The target was a bacterial DUF2958 domain-containing protein.

Target sequence: MKLMTQEIRRLLPPLDSPAGQGGDAVAYAKYFTPDSSWSWWAVSFDGEDTFFGLVQGLETELGYFSLAELQSLRGPMGLAVERDLYWRPQPLREIAPDLFRRDPTERNPPGDHPARSPHVPNPT

Starting minibinder sequence: DEEEEEEEEDYETYQLKRALDILKRMYKYASKQGYTIEDLYDYVLKNINNGNVVGAYKEVLETPEGKEAFYEFMEEYEEELEQ

A model of the two together, with the target as the first chain:
């Protein structure tokens, strides 16, 4: 299964684009492990290998992840990562509201988040 | 070369076939590690997110009819693995 299509490549802004920052950033692709609970939502891409977006493993956090690493990854029962074929693009705030508050009394924080690798493999 | 086109009005049928194929592949691996069909059933309900292909059927799997169908399907597949 193709994880990166021409359509997704056209939709994803560059990593440093303002469009890929904060809770209003739109995730145009979702990837998941069919045999476990890991998921990735991509909001930006460097045009070659590196995504930025939301990574769900033990916790849900913002981070960087690699296209090549997703393509080679096998879950605990040996299954490859799949792309959600029926994913509807939506902002990160809808996916993980606890990370992106929109309280009328609060300002959005700066989008300066530390990078994390989704290939932190194994919980133990 | 088994890559069927997933378009069409048969989305529901395609999703079910895909879910069943994923379950077979999971069990093929898990059975080699000594896991049972019951272990796979429990694993799916506990660890697969509702938003993925197999996860979409978790509510059905929790019904008595769905559980029975799962065991019948997996038992048939287990017999195929022995051939």
């Amino acid at each position: 299964m193709k994880l990166m299509t021409q359509e997704i490549r056209r939709l994803l802004p560059p990593l440093d684009s303002p469009a890929g920052q904060g809770g209003d950033a739109v995730a145009y692709a979702k990837y998941f492990t069919p045999d476990s609970s890991w998921s990735w939502w991509a909001v930006s891409f460097d045009g070659e290998d590196t995504f930025f977006g939301l990574v769900q493993g033990l916790e849900t956090e913002l981070g960087y992840f690699s296209l090549a690493e997703l393509q080679s990854l096998r879950g605990p029962m040996g299954l490859a990562v799949e792309r959600d074929l029926y994913w509807r693009p939506q902002p990160l705030r809808e996916i993980a509201p606890d990370l992106f508050r929109r309280d009328p009394t609060e300002r959005n924080p700066p989008g300066d988040h530390p990078a994390r690798s989704p290939h932190v493999p194994n919980p133990t | 070369d088994e890559e069927e086109e997933e378009e069409e009005e048969d989305y529901e049928t395609y999703q079910l076939k895909r879910a069943l194929d994923i379950l077979k592949r999971m069990y093929k691996y898990a059975s080699k590690q000594g896991y049972t069909i019951e272990d796979l059933y429990d694993y799916v309900l506990k660890n697969i997110n509702n938003g993925n292909v197999v996860g979409a059927y978790k509510e059905v799997l929790e019904t008595p009819e769905g559980k029975e169908a799962f065991y019948e399907f997996m038992e048939e597949y287990e017999e195929e693995l022995e051939q």

All structures and effects on binding described here were computed by prediction, and none was measured in a laboratory.

The first candidate, Leu40→Arg + Asn47→Gly, was predicted to bind far less tightly than the starting design, which remained the incumbent. Binder Leu40, in the third helix, had rested against target Met77, while binder Asn47 had only grazed target Ser36 and Ser37. The altered binder could not be placed reliably on the target. A charge beside the nonpolar methionine or a helix-loosening glycine could each have been responsible.

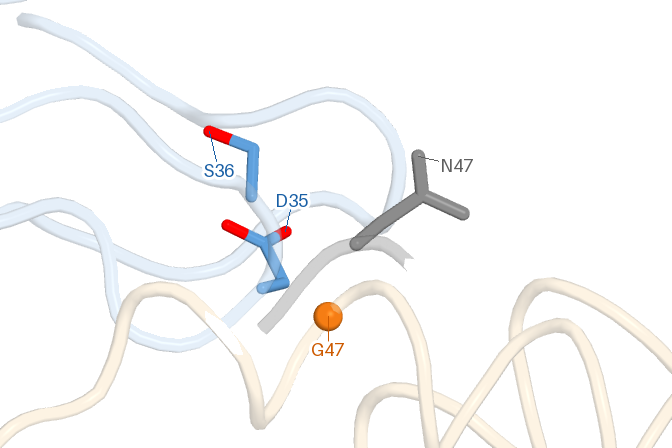
Asn47→Gly near target Asp35 and Ser36, with the candidate laid onto the earlier pose, the old side chain in gray, the new residue in orange and target residues in blue. The close-ups each come from a single predicted structure, whose polar contacts are dashed; the description keeps to bonds found in a majority of the models.

In the Glu6→Leu + Glu7→Arg + Glu9→Met + Ile48→Leu candidate, modelled binding was stronger, and it became the incumbent. The three glutamates had made no steady contact. Their replacements Leu6 and Met9 brushed target Leu85 and Tyr86 respectively, while Arg7 sat near the like charge of target Arg83. In the binder loop after the third helix, Ile48 had touched target Asp35 and Ser36, and Leu48 kept only Ser36. However, the backbones of binder Asn47 and Asn49 gained hydrogen bonds to target Ser37, and binder Asn52 traded contact with target Phe32 for a hydrogen bond to the backbone of target Pro34. Leucine may have let the loop settle better, though no change was isolated.

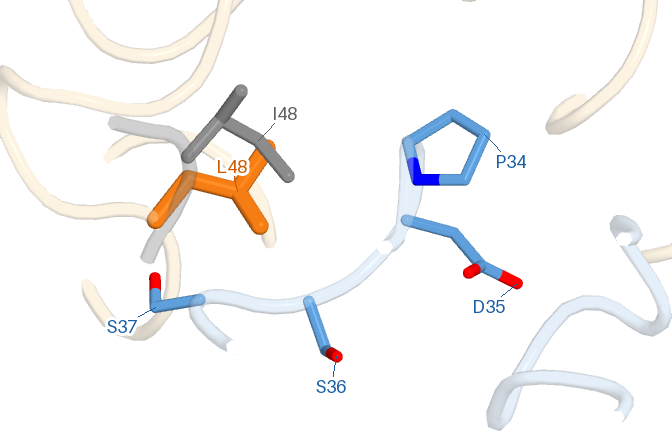
Ile48→Leu beside target Pro34, Asp35, Ser36 and Ser37.

For Gly51→Asn + Val53→Pro, predicted binding moved upward, and both changes were carried forward. Gly51 had scarcely reached target Lys30, whereas Asn51 lay against target Trp41 and hydrogen-bonded to target Gln56. Pro53 met target Phe32 as valine had. Proline restricts the backbone, so the gain could have come from a stiffer loop, the new contacts or both.

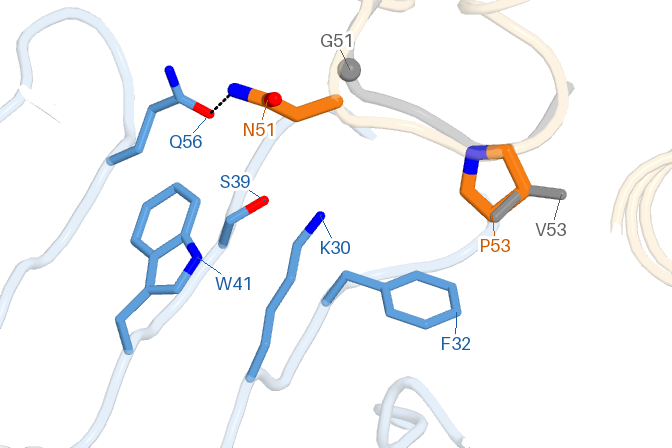
Gly51→Asn + Val53→Pro with target Lys30, Phe32, Trp41 and Gln56.

Tyr11→Phe + Asn51→Gly was expected to leave affinity about the same, and the incumbent stayed. Either aromatic ring at binder position 11 leaned on target Tyr86, suggesting that the hydroxyl was dispensable. Gly51 gave up target Trp41 and Gln56 for a faint touch on Lys30. That this cost so little pointed toward Pro53 as the source of the preceding gain, unless Phe11 was masking a loss.

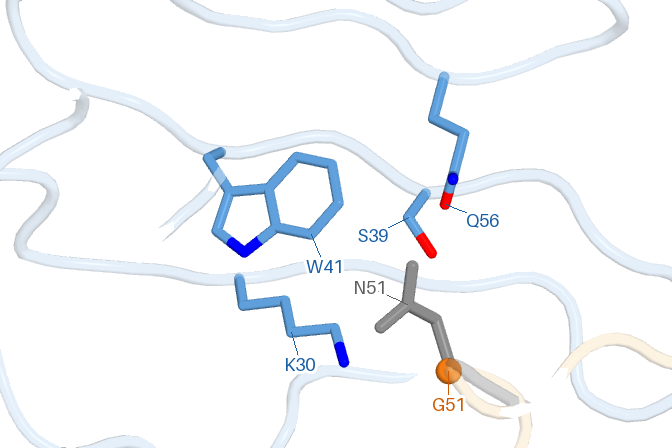
Asn51→Gly near target Lys30, Ser39, Trp41 and Gln56.

With Leu20→Gln + Ala30→Leu, predicted binding improved, giving a new incumbent. Position 20 made no lasting target contact before or after. Ala30 had made none either, but the longer leucine reached target Met77, joining binder Met26, Tyr29 and Tyr43 around it. Binder Asn49 also gained a hydrogen bond to the backbone of target Ser37. Fuller burial of the methionine was a plausible explanation, although Gln20 could have contributed indirectly.

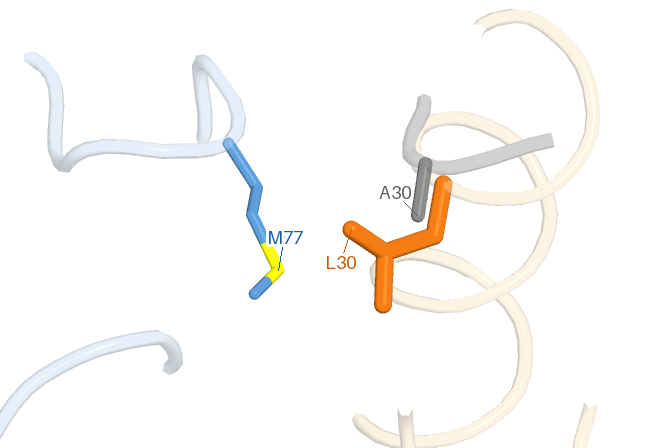
Ala30→Leu beside target Met77.

With Leu48→Phe + Asn49→Ile in place, the binder underperformed the incumbent in the prediction. Phe48 touched target Asp35 as well as Ser36. Ile49 lay against target Ser37 and Gln56 but lacked the hydrogen bonds that Asn49 had made to Ser37. Isoleucine has no polar side-chain group, and the added surface contact apparently did not repay the lost bonds.

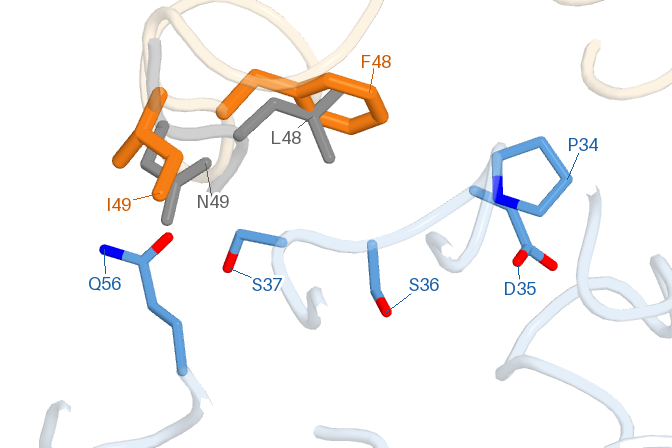
Leu48→Phe + Asn49→Ile with target Asp35, Ser36, Ser37 and Gln56.

The Arg25→Trp + Asn51→Phe candidate was predicted to hold the target much less tightly than the incumbent. Trp25 preserved the arginine's contact with target Leu79 but could not replace its salt bridge to target Glu82. In the incumbent, Asn51 touched target Trp41 and hydrogen-bonded through its backbone to target Lys30; Phe51 kept both interactions and also reached target Gln56. The missing salt bridge was therefore the likelier cause.

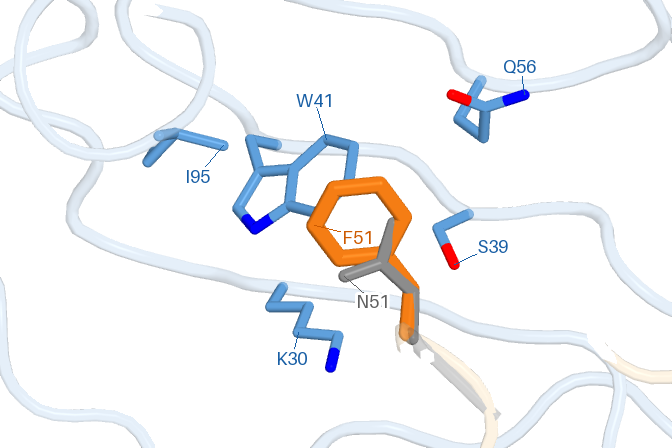
Asn51→Phe among target Lys30, Trp41, Gln56 and Ile95.

In the Ile22→Met + Asn47→His + Leu48→Gln + Pro53→Trp candidate, computed binding was far weaker. The original residues had engaged target Pro34, Ser37, Ser36 and Phe32 respectively, so all four changes bore on one short stretch of the target. No dependable bound arrangement emerged, leaving no new contacts from which to assign blame.

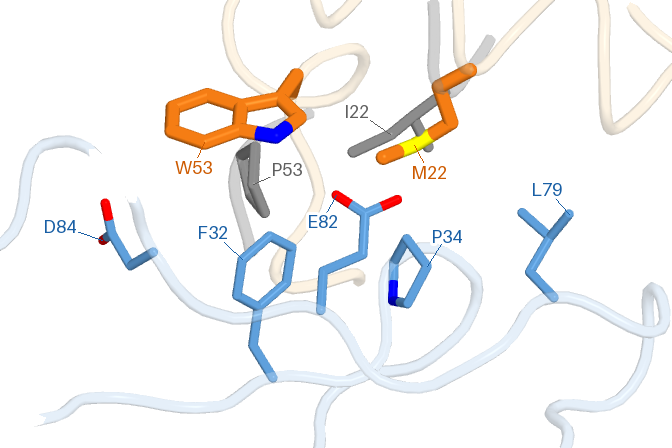
Ile22→Met + Pro53→Trp with target Phe32, Pro34, Leu79 and Glu82.

For Met9→Trp + Tyr14→Leu + Met26→Val + Tyr29→Ile, the predicted direction of binding was steeply downward. Position 9 had no steady contact either way. Tyr14 had lain against target Leu85 and Tyr86 and hydrogen-bonded to the Leu85 backbone, whereas Leu14 kept only Tyr86. Met26 had touched target Asp35 and, like Tyr29, target Met77, but both replacements met target Leu79 instead. The binder shifted: its Arg18 and Tyr43 gained contacts, while its Tyr11, Arg25 and Asn49 lost some. The shorter side chains may have been unable to hold the second helix in its former position.

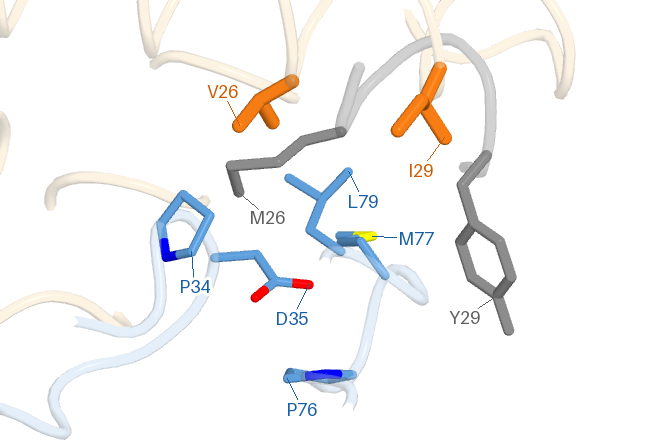
Met26→Val + Tyr29→Ile near target Asp35, Met77 and Leu79.

Glu3→Met + Met26→Ile was expected to lower affinity. Neither residue at position 3 engaged the target steadily, and Ile26 touched target Asp35 and Met77 just as methionine had, so the contacts did not explain the decline. Possibly a flexible, unbranched side chain fitted there better than one branched close to the backbone.

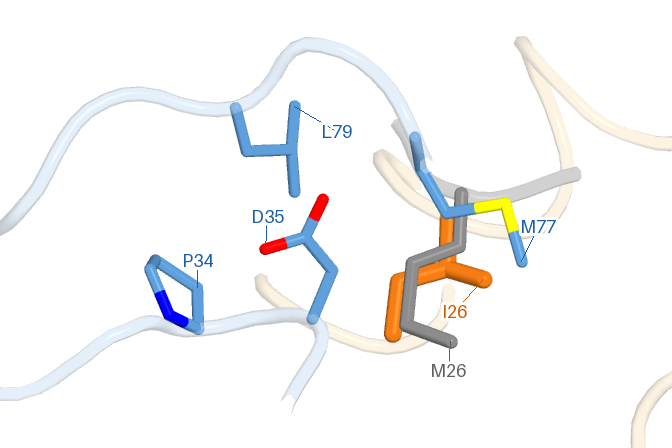
Met26→Ile with target Pro34, Asp35, Met77 and Leu79.

With Arg18→Asp + Ile22→Phe, modelled binding weakened greatly. Arg18 had formed a salt bridge with target Glu82 in the starting design, though in the incumbent it merely skimmed target Leu85. Asp18 put a negative charge near that same glutamate. Phe22 kept the isoleucine's contact with target Pro34 and added target Leu79, while binder Asn49 lost its hydrogen bond to the backbone of target Ser37. Repulsion seemed a likely cost, perhaps compounded by the bulkier ring.

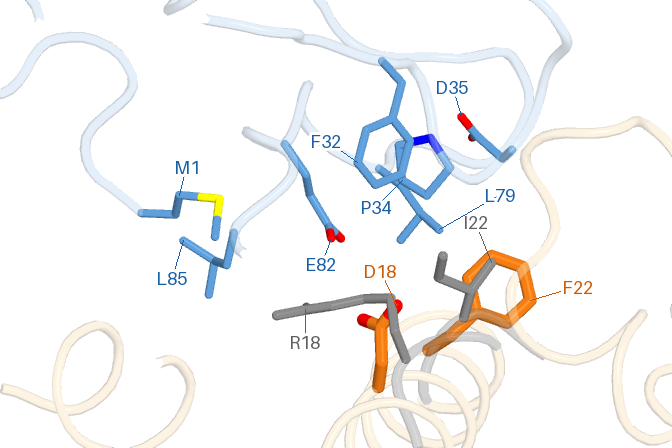
Arg18→Asp + Ile22→Phe near target Pro34, Leu79, Glu82 and Leu85.

Carrying Asp10→Ser + Leu48→His, the binder fell short of the incumbent in predicted binding. Ser10 lost the aspartate's marginal contact with target Tyr86. His48 left target Ser36, hydrogen-bonded to the backbone of target Pro34 and, along with binder Tyr43, pressed against target Asp35. Meanwhile, binder Asn47 and Asn49 lost their backbone hydrogen bonds to target Ser37, and Asn49 no longer rested on it. The new bond seemed to have come at its neighbours' expense.

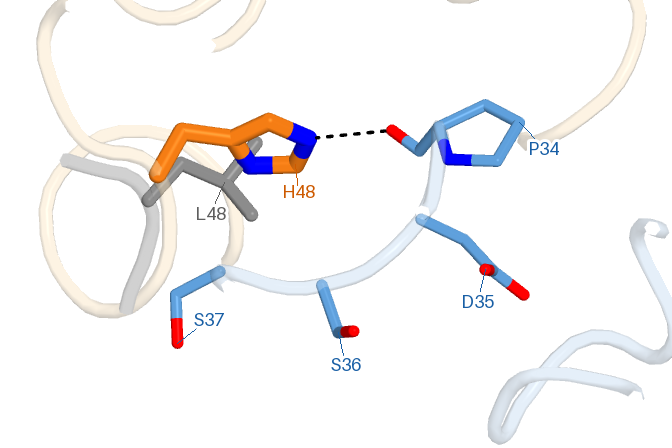
Leu48→His alongside target Pro34, Asp35, Ser36 and Ser37.

The Met26→Arg + Asn51→Asp candidate was computed to bind far less tightly than the incumbent. Met26 had sat against target Asp35 and Met77, and Asn51 had engaged target Lys30 and Trp41. Each new charge might have found an opposite charge nearby, yet the prediction gave no trustworthy complex. One possible reason was the cost of stripping water from charged groups next to nonpolar surfaces.

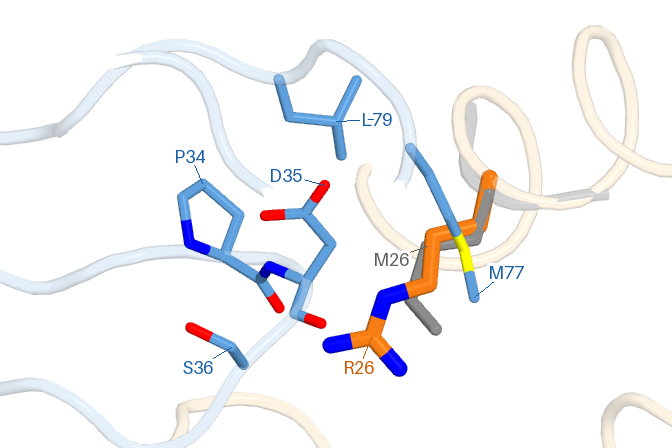
Met26→Arg near target Asp35, Met77 and Leu79, with the candidate laid onto the earlier pose.

In the Arg7→Asp + Tyr29→Lys + Leu48→Val + Asn51→Gly candidate, the predicted hold on the target was much weaker. Position 7 had no stable contact in either form. Lys29 only grazed target Met77 and Leu79, where tyrosine had lain firmly on Met77, and Val48 hardly reached the leucine's partner, target Ser36. Gly51 kept the backbone bond to target Lys30 but lost target Trp41, and binder Asn49 lost its backbone bond to target Ser37. Since Gly51 had been tolerated earlier, positions 29 and 48 were the stronger suspects.

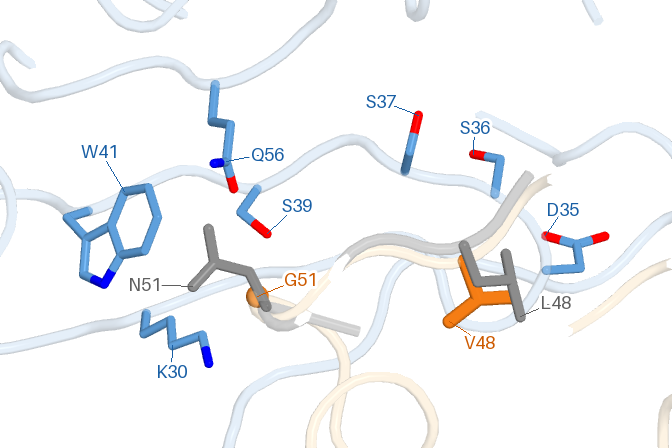
Leu48→Val + Asn51→Gly with target Lys30, Ser36, Ser37 and Trp41.

For Glu3→Met + Pro53→Thr, expected binding moved downward. Unlike the glutamate, Met3 here reached target Met1 and Leu85. Thr53 still touched target Phe32, but binder Asn49 lost its hydrogen bond to the backbone of target Ser37. This fitted the idea that proline steadied the loop, although both candidates containing Met3 had declined, so that change could not be cleared.

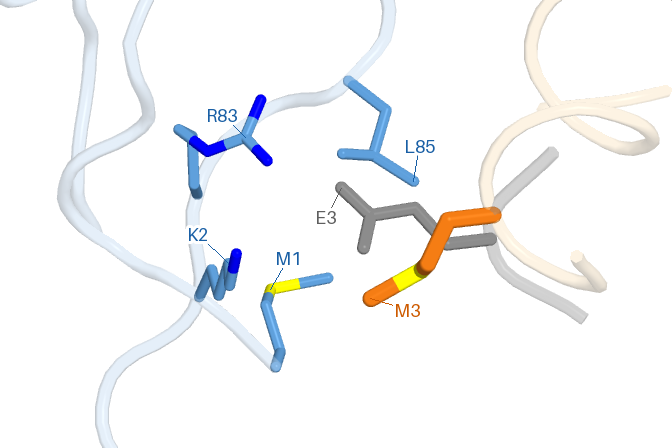
Glu3→Met near target Met1, Lys2, Arg83 and Leu85.

Glu8→Asp + Leu48→Lys was expected to lower affinity sharply. Position 8 stayed out of steady contact, and Lys48 gave up target Ser36 without finding another partner. Binder Asn52 picked up target Phe32, but the backbones of binder Asn47 and Asn49 lost their hydrogen bonds to target Ser37. Lysine's preference for water may have drawn the loop out of alignment.

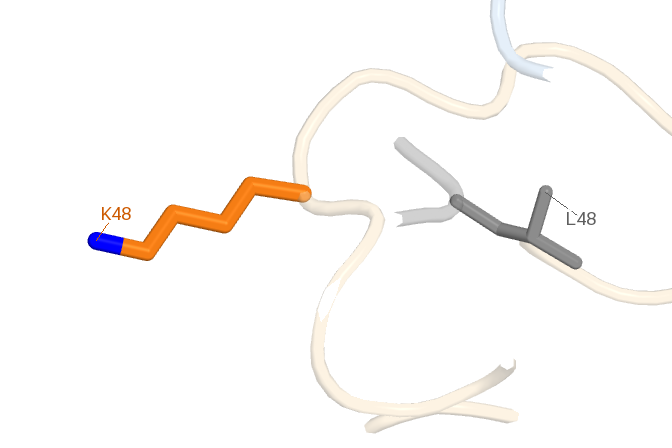
Leu48→Lys, with the old binder laid onto the new pose and no target residue close enough to be drawn.

With Tyr29→Val + Leu48→Gln, predicted binding weakened. Val29 retained contact with target Met77, though with a smaller side chain. Gln48 exchanged target Ser36 for a hydrogen bond to the backbone of target Pro34, and binder Asn47 and Asn49 again lost their backbone bonds to target Ser37. The resemblance to His48 suggested that polar residues here disturbed the loop even when they found a partner.

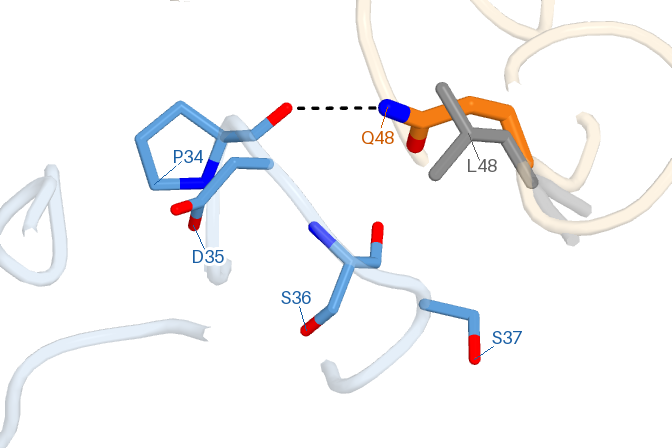
Leu48→Gln beside target Pro34, Asp35, Ser36 and Ser37.

The best design overall was thus the fifth candidate, which had accumulated Glu6→Leu + Glu7→Arg + Glu9→Met + Leu20→Gln + Ala30→Leu + Ile48→Leu + Gly51→Asn + Val53→Pro. It was predicted to bind far better than the starting design, with a confidently modelled interface.

Final sequence: DEEEELREMDYETYQLKRAQDILKRMYKYLSKQGYTIEDLYDYVLKNLNNNNPVGAYKEVLETPEGKEAFYEFMEEYEEELEQ

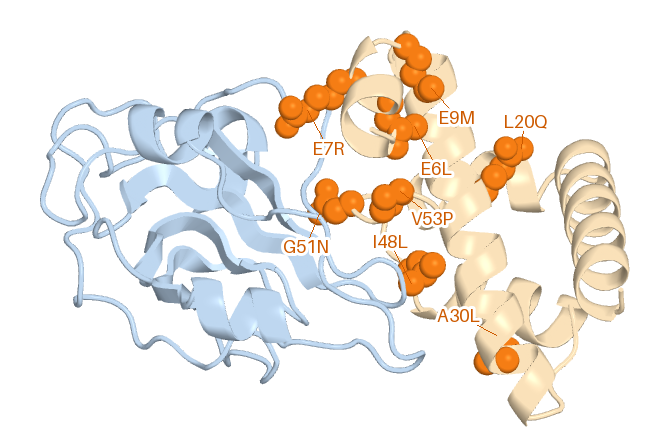
The whole final complex, with the target in pale blue, the binder in pale orange and side chains that differ from the start as orange spheres.

Along the binder's helices, the predictions favored nonpolar and aromatic side chains around target Met77, supplied by Met26, Tyr29, Leu30 and Tyr43, the last also hydrogen-bonding to the backbone of target Asp35. They favored an arginine at binder position 25, able both to lie against target Leu79 and to pair with target Glu82. Binder Ile22 covered target Pro34, an aromatic ring at position 11 met target Tyr86, and binder Tyr14 engaged target Leu85 and Tyr86.

In the binder loop, they favored Leu48 against target Ser36, flanked by Asn47 and Asn49 hydrogen-bonding to target Ser37. Binder Asn52 bonded to the backbone of target Thr33, Pro34 and Ser36, and binder Pro53 sat on target Phe32, while position 51 appeared to accept glycine as well as asparagine.

Because changes always came in groups, the warnings remained inferences. The predictions disfavored binders with a negative charge near target Glu82, no salt bridge at position 25, charged or shorter branched replacements around target Met77, or a polar or charged residue at position 48. Extra contacts did not rescue any candidate that gave up hydrogen bonds to target Ser37.